# Reshaping a nanobody against a pineapple F-box protein

The starting design was a nanobody (VHH) modelled against a mostly loop-built surface of the F-box protein PP2-B10-like from *Ananas comosus*. All structures and binding effects here were computed, and experiments would be needed to confirm them.

Target sequence: MLYVENSFLSVKIHVRKVDENKIAEYLVAVRTHAPKSRGKSIRTDGRGTGSSVVKIRPRDLTISQSETSQCWAWIRDPPSSDEEVAEMMDLCRLEIEGKSDCKDLTTGKTYAAYLIFKIAEESCGLTSPYPDARVALGDHEAKACAVCLDPSKGKKKHEDDVRLPRKRNDGWMEIELGEFTVNRGEEGEKVRMSLSETKVMNWKKGLIVGGIEIRPKKKAA

Starting nanobody: QVKLQESGGGLVQPGGSLRLSCASSVPITIFRNMGWYRQAPGKQRELVAGIRKRGAIAYADSVKGRFTISRDDAKNTVFLQMNSLTTEDTAVYYCNAQATVNRKNVEYWGQGTQVTVSS

Folding the sequences together gives this model.
């Protein structure tokens, strides 16, 4: 007699019936609100010796369905941060693209682009199948490479030709998307960088996108 | 023990329609998402349609506009309405669901139902 399994049924039914129509109209109105601001951050070391770092903020990336709150959540990490990062909610299509001009890059020098990211604790679908990473400059495209975003959840051994992430000193992870060289005549072109998994479209959650960084590629020491 | 049972597959002519059902032995409200995948012989399994507990729907590009996924929580069933079928849609169709159990992702698959579109 302490409880009845359906004691709240009538109240829920009435609220649900009325609220469903109102909630749908309210959500449409909320979603038409303009974004606060749009911006990108380009950073160099300021030396002019060819050791430049370009950073592309998550808000300056093209992330498929990033404006749909059911697909991506824009959060601050750490909470005190002035910049938002994108957390992948539970979704199937992974498509992230970034673009950068070459104005702060040195002709003849080789660079690599890196995705900056974290993996949330209750993530899934980020070990396999492997997304494809690509970098292109002008009409030239570097070969695609398979990447594994979360090798810590896999039971399998490293496969040949699959790129693995590295932990950074700032607590983020990074993974190389590809290399490119700025050739003479390409200084006015844009570098295009992408990470995609649209072949299997397995359910994915827990990727936290921190941006893309371009750095000079050093020789293996 | 969670079980997913597909039904509604069969042989159909091009341009025809089929409706697949996936019945769950447990309330489907426990799943974060459910969906339909398909696999033709010698091909990789691929998403057909996916639906989250709260609304978001995903379709493969090849089926968008022709297929419709829906769910009926009262019947513990997910449906796939397939219209304008072509021979390219011939495959085994699998029901899939994902849940969080003890802070781990758990994935469930049905046994599959054959869809054959024969010209």
């Amino acid at each position: 007699m302490l409880y009845v399994e359906n004691s709240f049924l009538s109240v829920k039914i009435h609220v649900r019936k009325v609220d469903e129509n109102k909630i749908a109209e309210y959500l449409v109105a909320v979603r038409t609100h303009a974004p606060k601001s749009r911006g990108k951050s380009i950073r160099t070391d300021g030396r002019g010796t060819g050791s430049s770092v370009v950073k592309i903020r998550p808000r300056d990336l093209t992330i498929s369905q990033s404006e749909t709150s059911q697909c991506w959540a824009w959060i601050r990490d750490p909470p005190s941060s002035d910049e938002e990062v994108a957390e992948m909610m539970d979704l199937c299509r992974l498509e992230i693209e970034g673009k950068s001009d070459c104005k702060d890059l040195t002709t003849g020098k080789t660079y690599a682009a890196y995705l900056i990211f974290k993996i949330a604790e209750e993530s899934c679908g980020l070990t396999s199948p492997y997304p494809d990473a690509r970098v292109a400059l002008g009409d030239h495209e570097a070969k695609a490479c398979a990447v594994c975003l979360d090798p810590s959840k896999g039971k399998k051994k490293h496969e040949d030709d699959v790129r693995l992430p590295r932990k950074r000193n700032d607590g983020w992870m990074e993974i190389e998307l590809g290399e490119f060289t700025v050739n003479r005549g390409e200084e006015g072109e844009k570098v295009r960088m992408s990470l995609s998994e649209t072949k299997v479209m397995n359910w994915k959650k827990g990727l936290i996108v921190g941006g893309i960084e371009i750095r000079p590629k050093k020789k293996a020491a | 023990q969670v079980k997913l049972q597909e039904s509604g597959g069969g042989l159909v002519q091009p341009g025809g329609s089929l409706r697949l059902s996936c019945a769950s032995s447990v309330p489907i409200t426990i799943f974060r998402n459910m969906g339909w995948y398909r696999q033709a012989p010698g091909k990789q399994r691929e998403l057909v349609a996916g639906i989250r507990k709260r609304g978001a729907i995903a379709y493969a590009d090849s089926v968008k506009g022709r297929f419709t996924i829906s769910r009926d929580d009262a019947k513990n069933t997910v449906f796939l309405q397939m219209n304008s079928l072509t021979t390219e849609d011939t495959a085994v169709y699998y029901c899939n669901a994902q849940a969080t159990v003890n802070r781990k992702n758990v994935e469930y698959w049905g046994q599959g139902t054959q869809v054959t579109v024969s010209s």

Numbering runs sequentially along each chain, not by an antibody scheme. All swaps were in the nanobody.

In CDR1, Arg32 formed a salt bridge with target Asp90, and Asn33 hydrogen-bonded to target Asp90 and Trp203. That tryptophan also lay against Arg52 of CDR2 and Gln98 of CDR3. From the framework, Leu47 rested on target Cys92 and Met201, and Asp61 paired with target Arg93. This design was the first reference, the running best from which each variant was made and against which it was judged.

## 1. Gly50Val + Ala56His

In CDR2, Gly50 grazed target Trp203 and Ala56 grazed target Gln70. Predicted affinity decreased sharply. The variant could not be placed reliably on the target. Valine may have crowded the tryptophan, although the histidine could also have contributed.

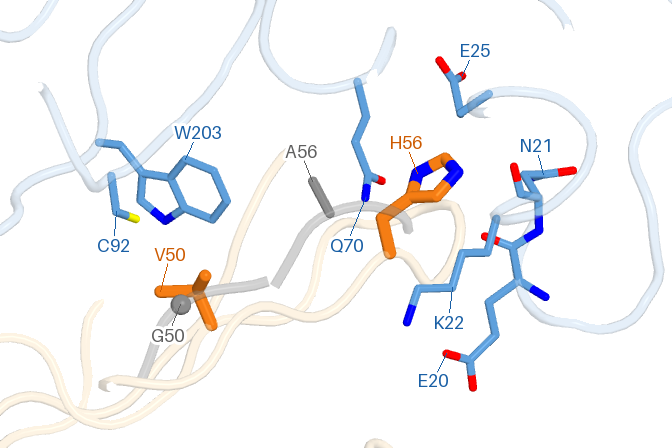
Gly50Val + Ala56His near target Gln70, Cys92 and Trp203, with old side chains gray, new ones orange and target residues blue. Dashes in these pictures mark polar contacts in a single prediction; the description keeps to bonds found in a majority of the models.

## 2. Arg52Lys

Arg52 hydrogen-bonded to the target backbone at Gln70 and Asp90, and lay against those residues and Trp203. The variant was predicted to bind better and became the reference. Lysine kept the backbone bonds in a shifted pose but no longer leaned on Gln70. A smaller donor group probably fitted this spot more easily.

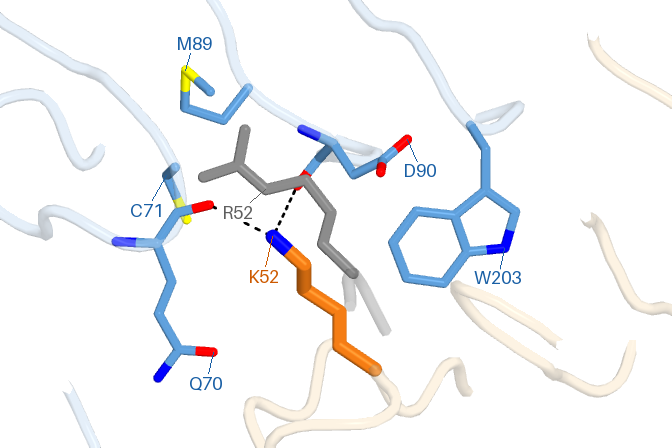
Arg52Lys with target Gln70, Asp90 and Trp203.

## 3. Lys52Ile + Ala56Leu

Lys52 bonded to the backbone of target Gln70 and Asp90, and Ala56 now rested on Gln70. The pair was computed to be strongly unfavorable. Isoleucine touched target Gln70 and Trp203, while leucine only brushed Gln70 and Cys71. A hydrocarbon side chain cannot donate hydrogen bonds, so their loss at position 52 was a likely cause.

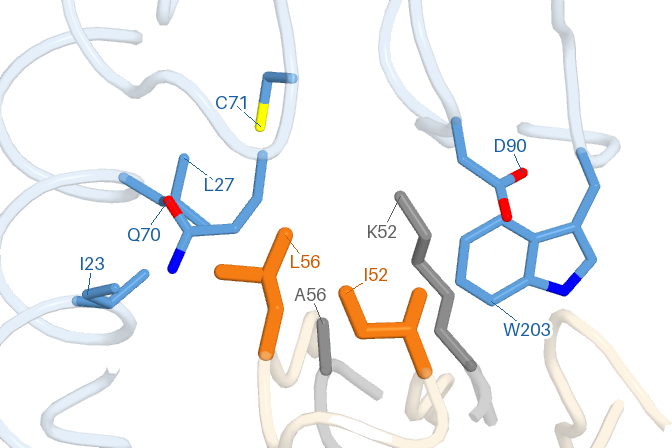
Lys52Ile + Ala56Leu beside target Gln70, Cys71, Asp90 and Trp203.

## 4. Arg54Tyr + Asn102Asp

Arg54 in CDR2 skimmed target Gln70, and Asn102 in CDR3 had no lasting contact. Predicted binding was greatly reduced. The pose shifted, but tyrosine still skimmed Gln70 and aspartate found no partner, leaving the loss unexplained.

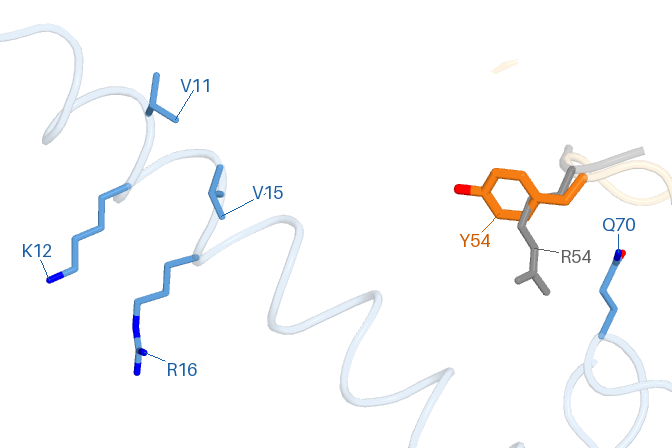
Arg54Tyr with target residues including Arg16 and Gln70.

## 5. Lys52Arg + Ala56Asn

Lys52, bonded to the target backbone, reverted to arginine, while Ala56, against target Gln70, became polar. This variant was predicted to bind far worse. Arginine resumed its earlier contacts, asparagine only brushed the target loop around Gln70, and nanobody Tyr37 lost contact with target Trp203. Undoing the lysine swap probably explained part of the decline.

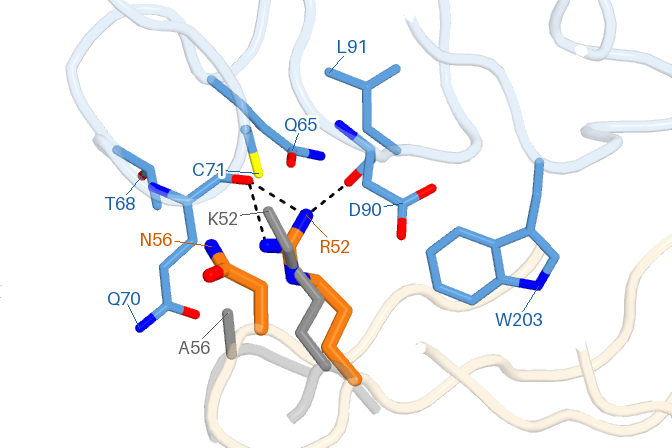
Lys52Arg + Ala56Asn among target Gln65, Gln70, Asp90 and Trp203.

## 6. Arg54Trp + Ala99Ser

Arg54 lightly touched target Gln70, whereas Ala99 in CDR3 had no steady partner. Predicted affinity decreased. Despite its large ring system, tryptophan made only the same glancing contact, and serine added none. The pose moved, but the contacts offered no clear cause.

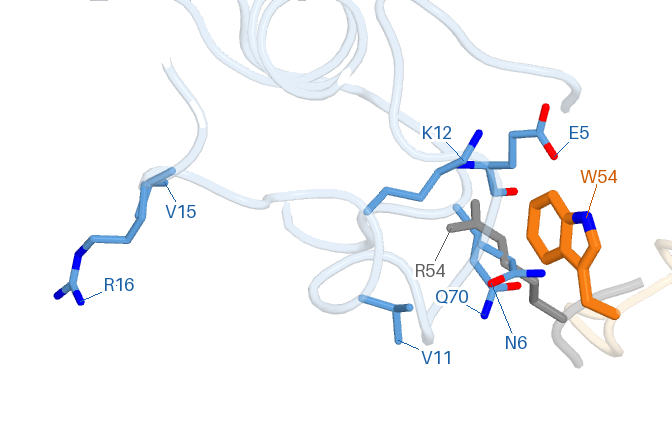
Arg54Trp with target residues including Val15, Arg16 and Gln70.

## 7. Lys52Asn + Ala56Tyr

Lys52 held the backbone of target Gln70 and Asp90, while Ala56 touched only Gln70. Predicted binding was improved, and both swaps entered the reference.

Asparagine preserved the backbone bonds and the contact with target Trp203. Tyrosine nestled among target Gln65, Gln70, Cys71, Leu91, Cys92 and Trp203, and hydrogen-bonded to the backbone of Cys92 and Arg93. As the pose shifted, nanobody Tyr37 lost its contacts with target Met201 through Trp203. The new ring plausibly filled space that alanine had left empty, although neither swap was tested alone.

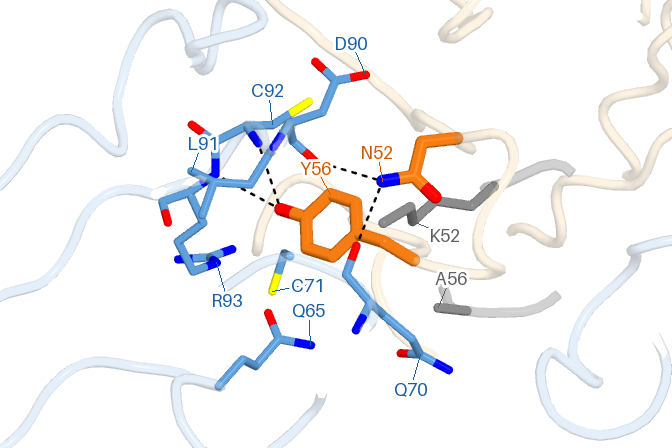
Lys52Asn + Ala56Tyr with target Gln65, Gln70, Asp90, Cys92 and Arg93.

## 8. Tyr59Phe

Tyr59 in CDR2 made glancing contact with target Arg93 and Met201. Removing its hydroxyl was computed to be unfavorable. Phenylalanine kept those light contacts, but the pose shifted and nanobody Tyr56 drew away from target Gln65. A polar group on this ring may have helped seat CDR2 indirectly.

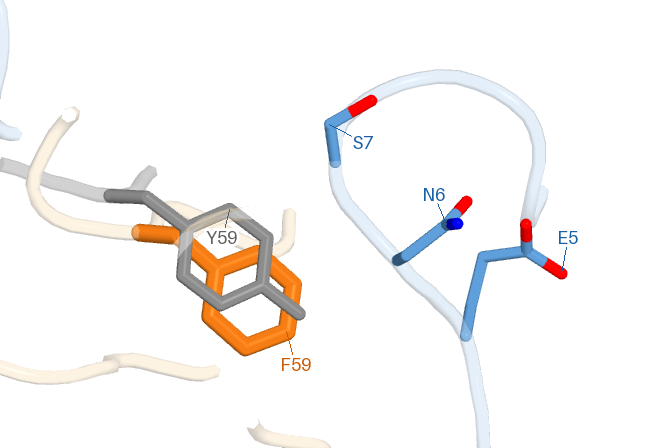
Tyr59Phe with target Glu5, Asn6 and Ser7.

## 9. Arg54Lys + Tyr56Arg

Arg54 now leaned on target Gln70, and Tyr56 sat between the target segments around Gln70 and Cys92. The swaps were predicted to be severely damaging. The nanobody adopted a different pose, with Lys54 near the like charge of target Lys205. Arg56 touched target Gln70, Asp90 and Trp203 but lacked tyrosine's backbone bonds. Repulsion and lost anchoring could both have mattered.

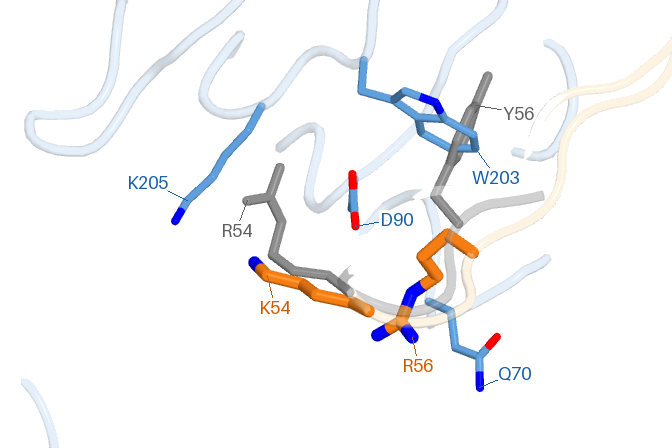
Arg54Lys + Tyr56Arg near target Gln70, Asp90, Trp203 and Lys205, with the old nanobody laid onto the new pose.

## 10. Ile57Thr + Arg103Lys

Ile57 in CDR2 had no persistent contact, and Arg103 in CDR3 grazed target Glu122. Predicted affinity increased, making this variant the reference. Threonine brushed target Gln65, and lysine still grazed Glu122. The backbone of nanobody Gly55 gained a hydrogen bond to target Gln70, while nanobody Tyr56 eased off target Cys92 but kept its bond there. CDR2 may have settled more comfortably, though these small changes did not single out either swap.

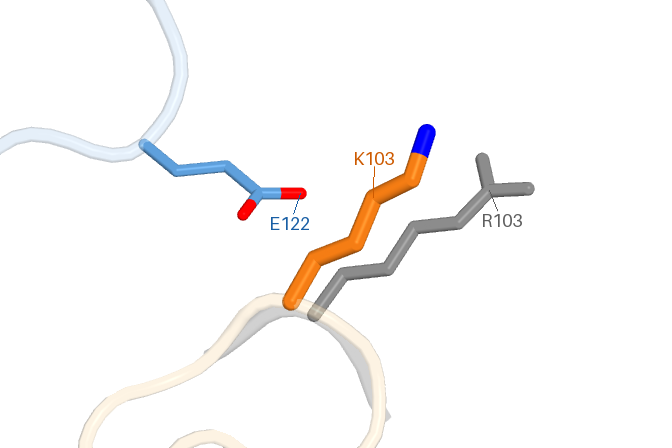
Arg103Lys beside target Glu122.

## 11. Tyr56Ala + Lys103Arg

Tyr56 bonded to the backbone of target Cys92 and Arg93, and Lys103 skimmed target Glu122. Restoring the starting residues greatly reduced predicted binding. Alanine reached only target Gln70, and the nanobody's Gly55 bond disappeared. Arg103 gained a salt bridge with target Glu121, which apparently could not compensate for the missing ring. Exposed salt bridges often add little because water competes for both charges.

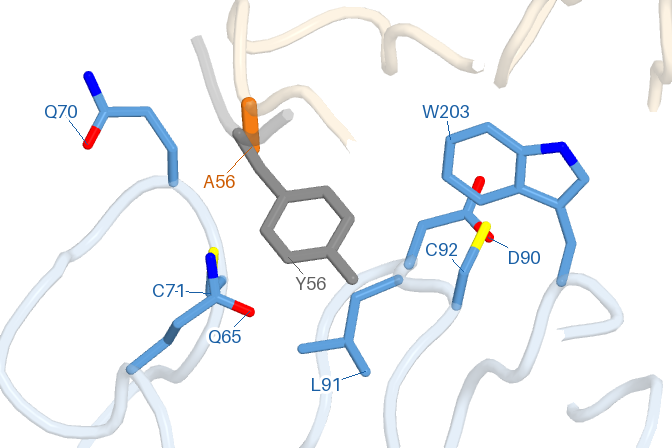
Tyr56Ala among target Gln65, Gln70, Cys71, Leu91 and Trp203.

## 12. Ile30Thr + Tyr56Phe

Ile30 in CDR1 had no steady contact, while Tyr56 combined broad ring contacts with bonds to target Cys92 and Arg93. The variant was predicted to bind much worse. Phenylalanine lay against target Cys71 alone, and nanobody Asn52 and Gly55 lost their bonds to target Gln70. This suggested that tyrosine's hydroxyl held the ring and its loop in place, although an effect of Ile30Thr could not be excluded.

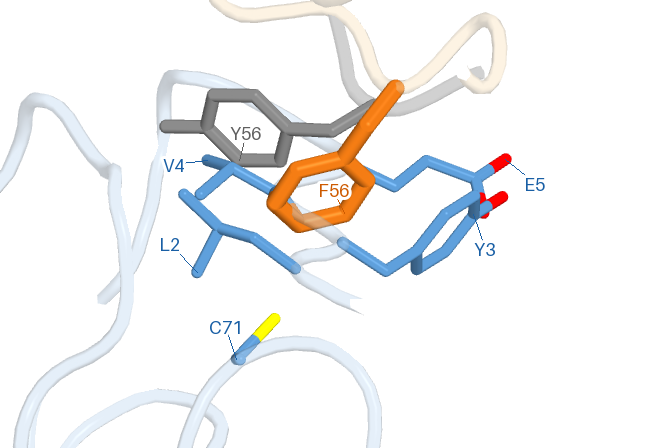
Tyr56Phe near target Tyr3 and Cys71, with the old nanobody overlaid on the new pose.

## 13. Gly50Asp + Tyr59Phe

Gly50 lay at the edge of target Trp203, and the backbone of Tyr59 now bonded to target Arg93. The combination was computed to be highly unfavorable, and no dependable pose emerged. Tyr59Phe had already been unfavorable alone, and aspartate probably added unwelcome bulk and charge beside the tryptophan.

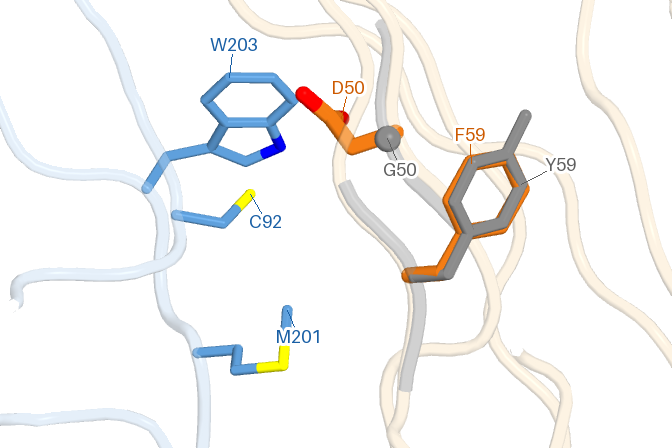
Gly50Asp + Tyr59Phe laid onto the earlier pose, with target Cys92, Met201 and Trp203.

## 14. Tyr59His

Tyr59, bonded through its backbone to target Arg93, received a smaller polar ring. Predicted binding was essentially unchanged, and the reference kept tyrosine. Histidine retained that bond, which needed no particular side chain. The nanobody's Gly55 bond to target Gln70 vanished, suggesting that it was dispensable.

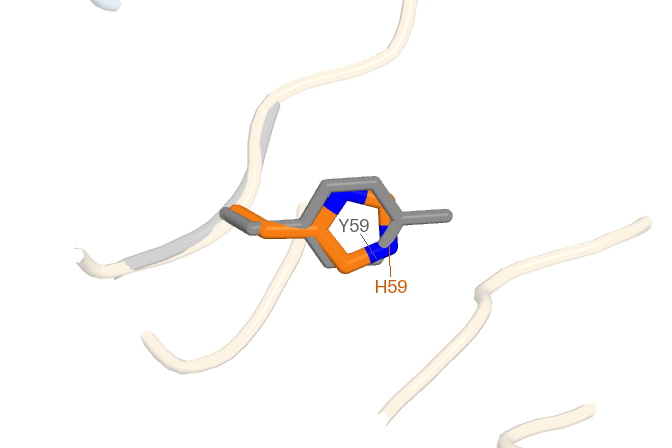
Tyr59His with the old nanobody laid onto the new pose and no target residue close enough to draw.

## 15. Tyr56Ser + Thr57Ser

Tyr56 lay among target Gln65, Gln70, Cys71, Leu91 and Trp203, and Thr57 brushed Gln65. Predicted affinity decreased steeply. Ser56 touched only target Gln70, Ser57 had no stable contact, and nanobody Gly55 and Tyr59 lost their backbone bonds. Serine's hydroxyl was probably on too short a side chain to reach tyrosine's partners.

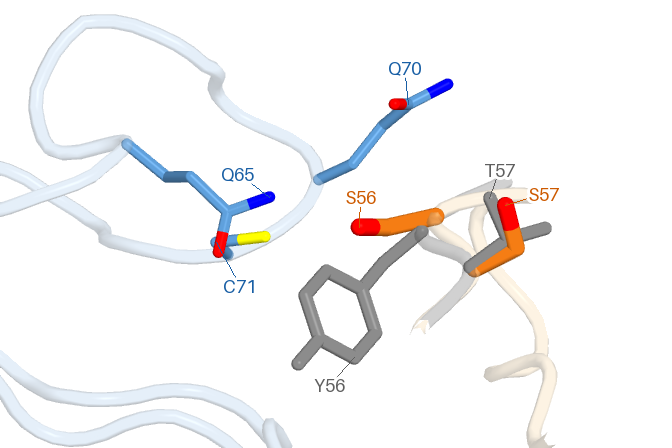
Tyr56Ser + Thr57Ser near target Gln65, Gln70 and Cys71, with the old nanobody overlaid on the new pose.

## The resulting design

Variant 10 was the best overall, carrying Arg52Asn + Ala56Tyr + Ile57Thr + Arg103Lys. It was predicted to bind far better than the start, with a confidently modelled interface.

Final nanobody: QVKLQESGGGLVQPGGSLRLSCASSVPITIFRNMGWYRQAPGKQRELVAGINKRGYTAYADSVKGRFTISRDDAKNTVFLQMNSLTTEDTAVYYCNAQATVNKKNVEYWGQGTQVTVSS

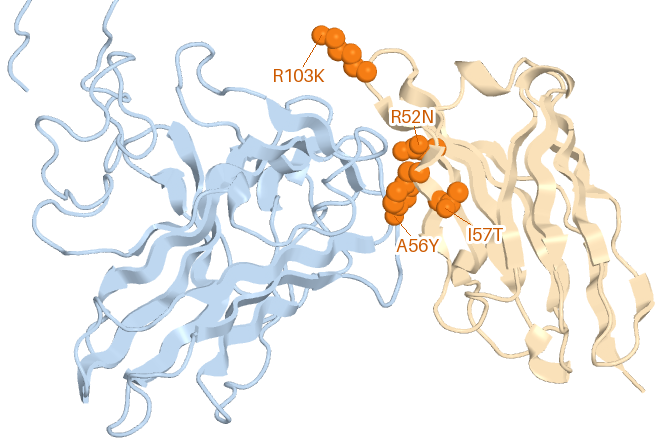
The final complex, with the target pale blue, the nanobody pale orange and side chains that differ from the start as orange spheres.

## What this target wants from a binder

The predictions favored an interface centered on CDR2. Nanobody position 56 did best with tyrosine, whose ring lay between target loops while its hydroxyl could reach the backbone of target Cys92 and Arg93. Position 52 suited a hydrogen-bond donor smaller than arginine, lysine or asparagine, facing the backbone of target Gln70 and Asp90. Nanobody Thr57 and Lys103 were favored as a pair, and position 59 accepted tyrosine or histidine.

Around this core, nanobody Arg32 and Asp61 supplied opposite charges to target Asp90 and Arg93. Nanobody Asn33 and Gln98 flanked target Trp203, and nonpolar Leu47 and Ala58 covered target Cys92. These positions were never varied, so their roles rested on modelled contacts alone.

The predictions disfavored every variant that added a side chain at nanobody Gly50, removed the donor at 52, replaced Arg54 or Tyr56, or put phenylalanine at 59. Most of those swaps came in pairs, so individual blame remained uncertain. Overall, predicted binding was best when side chains both fitted the available space and satisfied the target's backbone hydrogen bonds.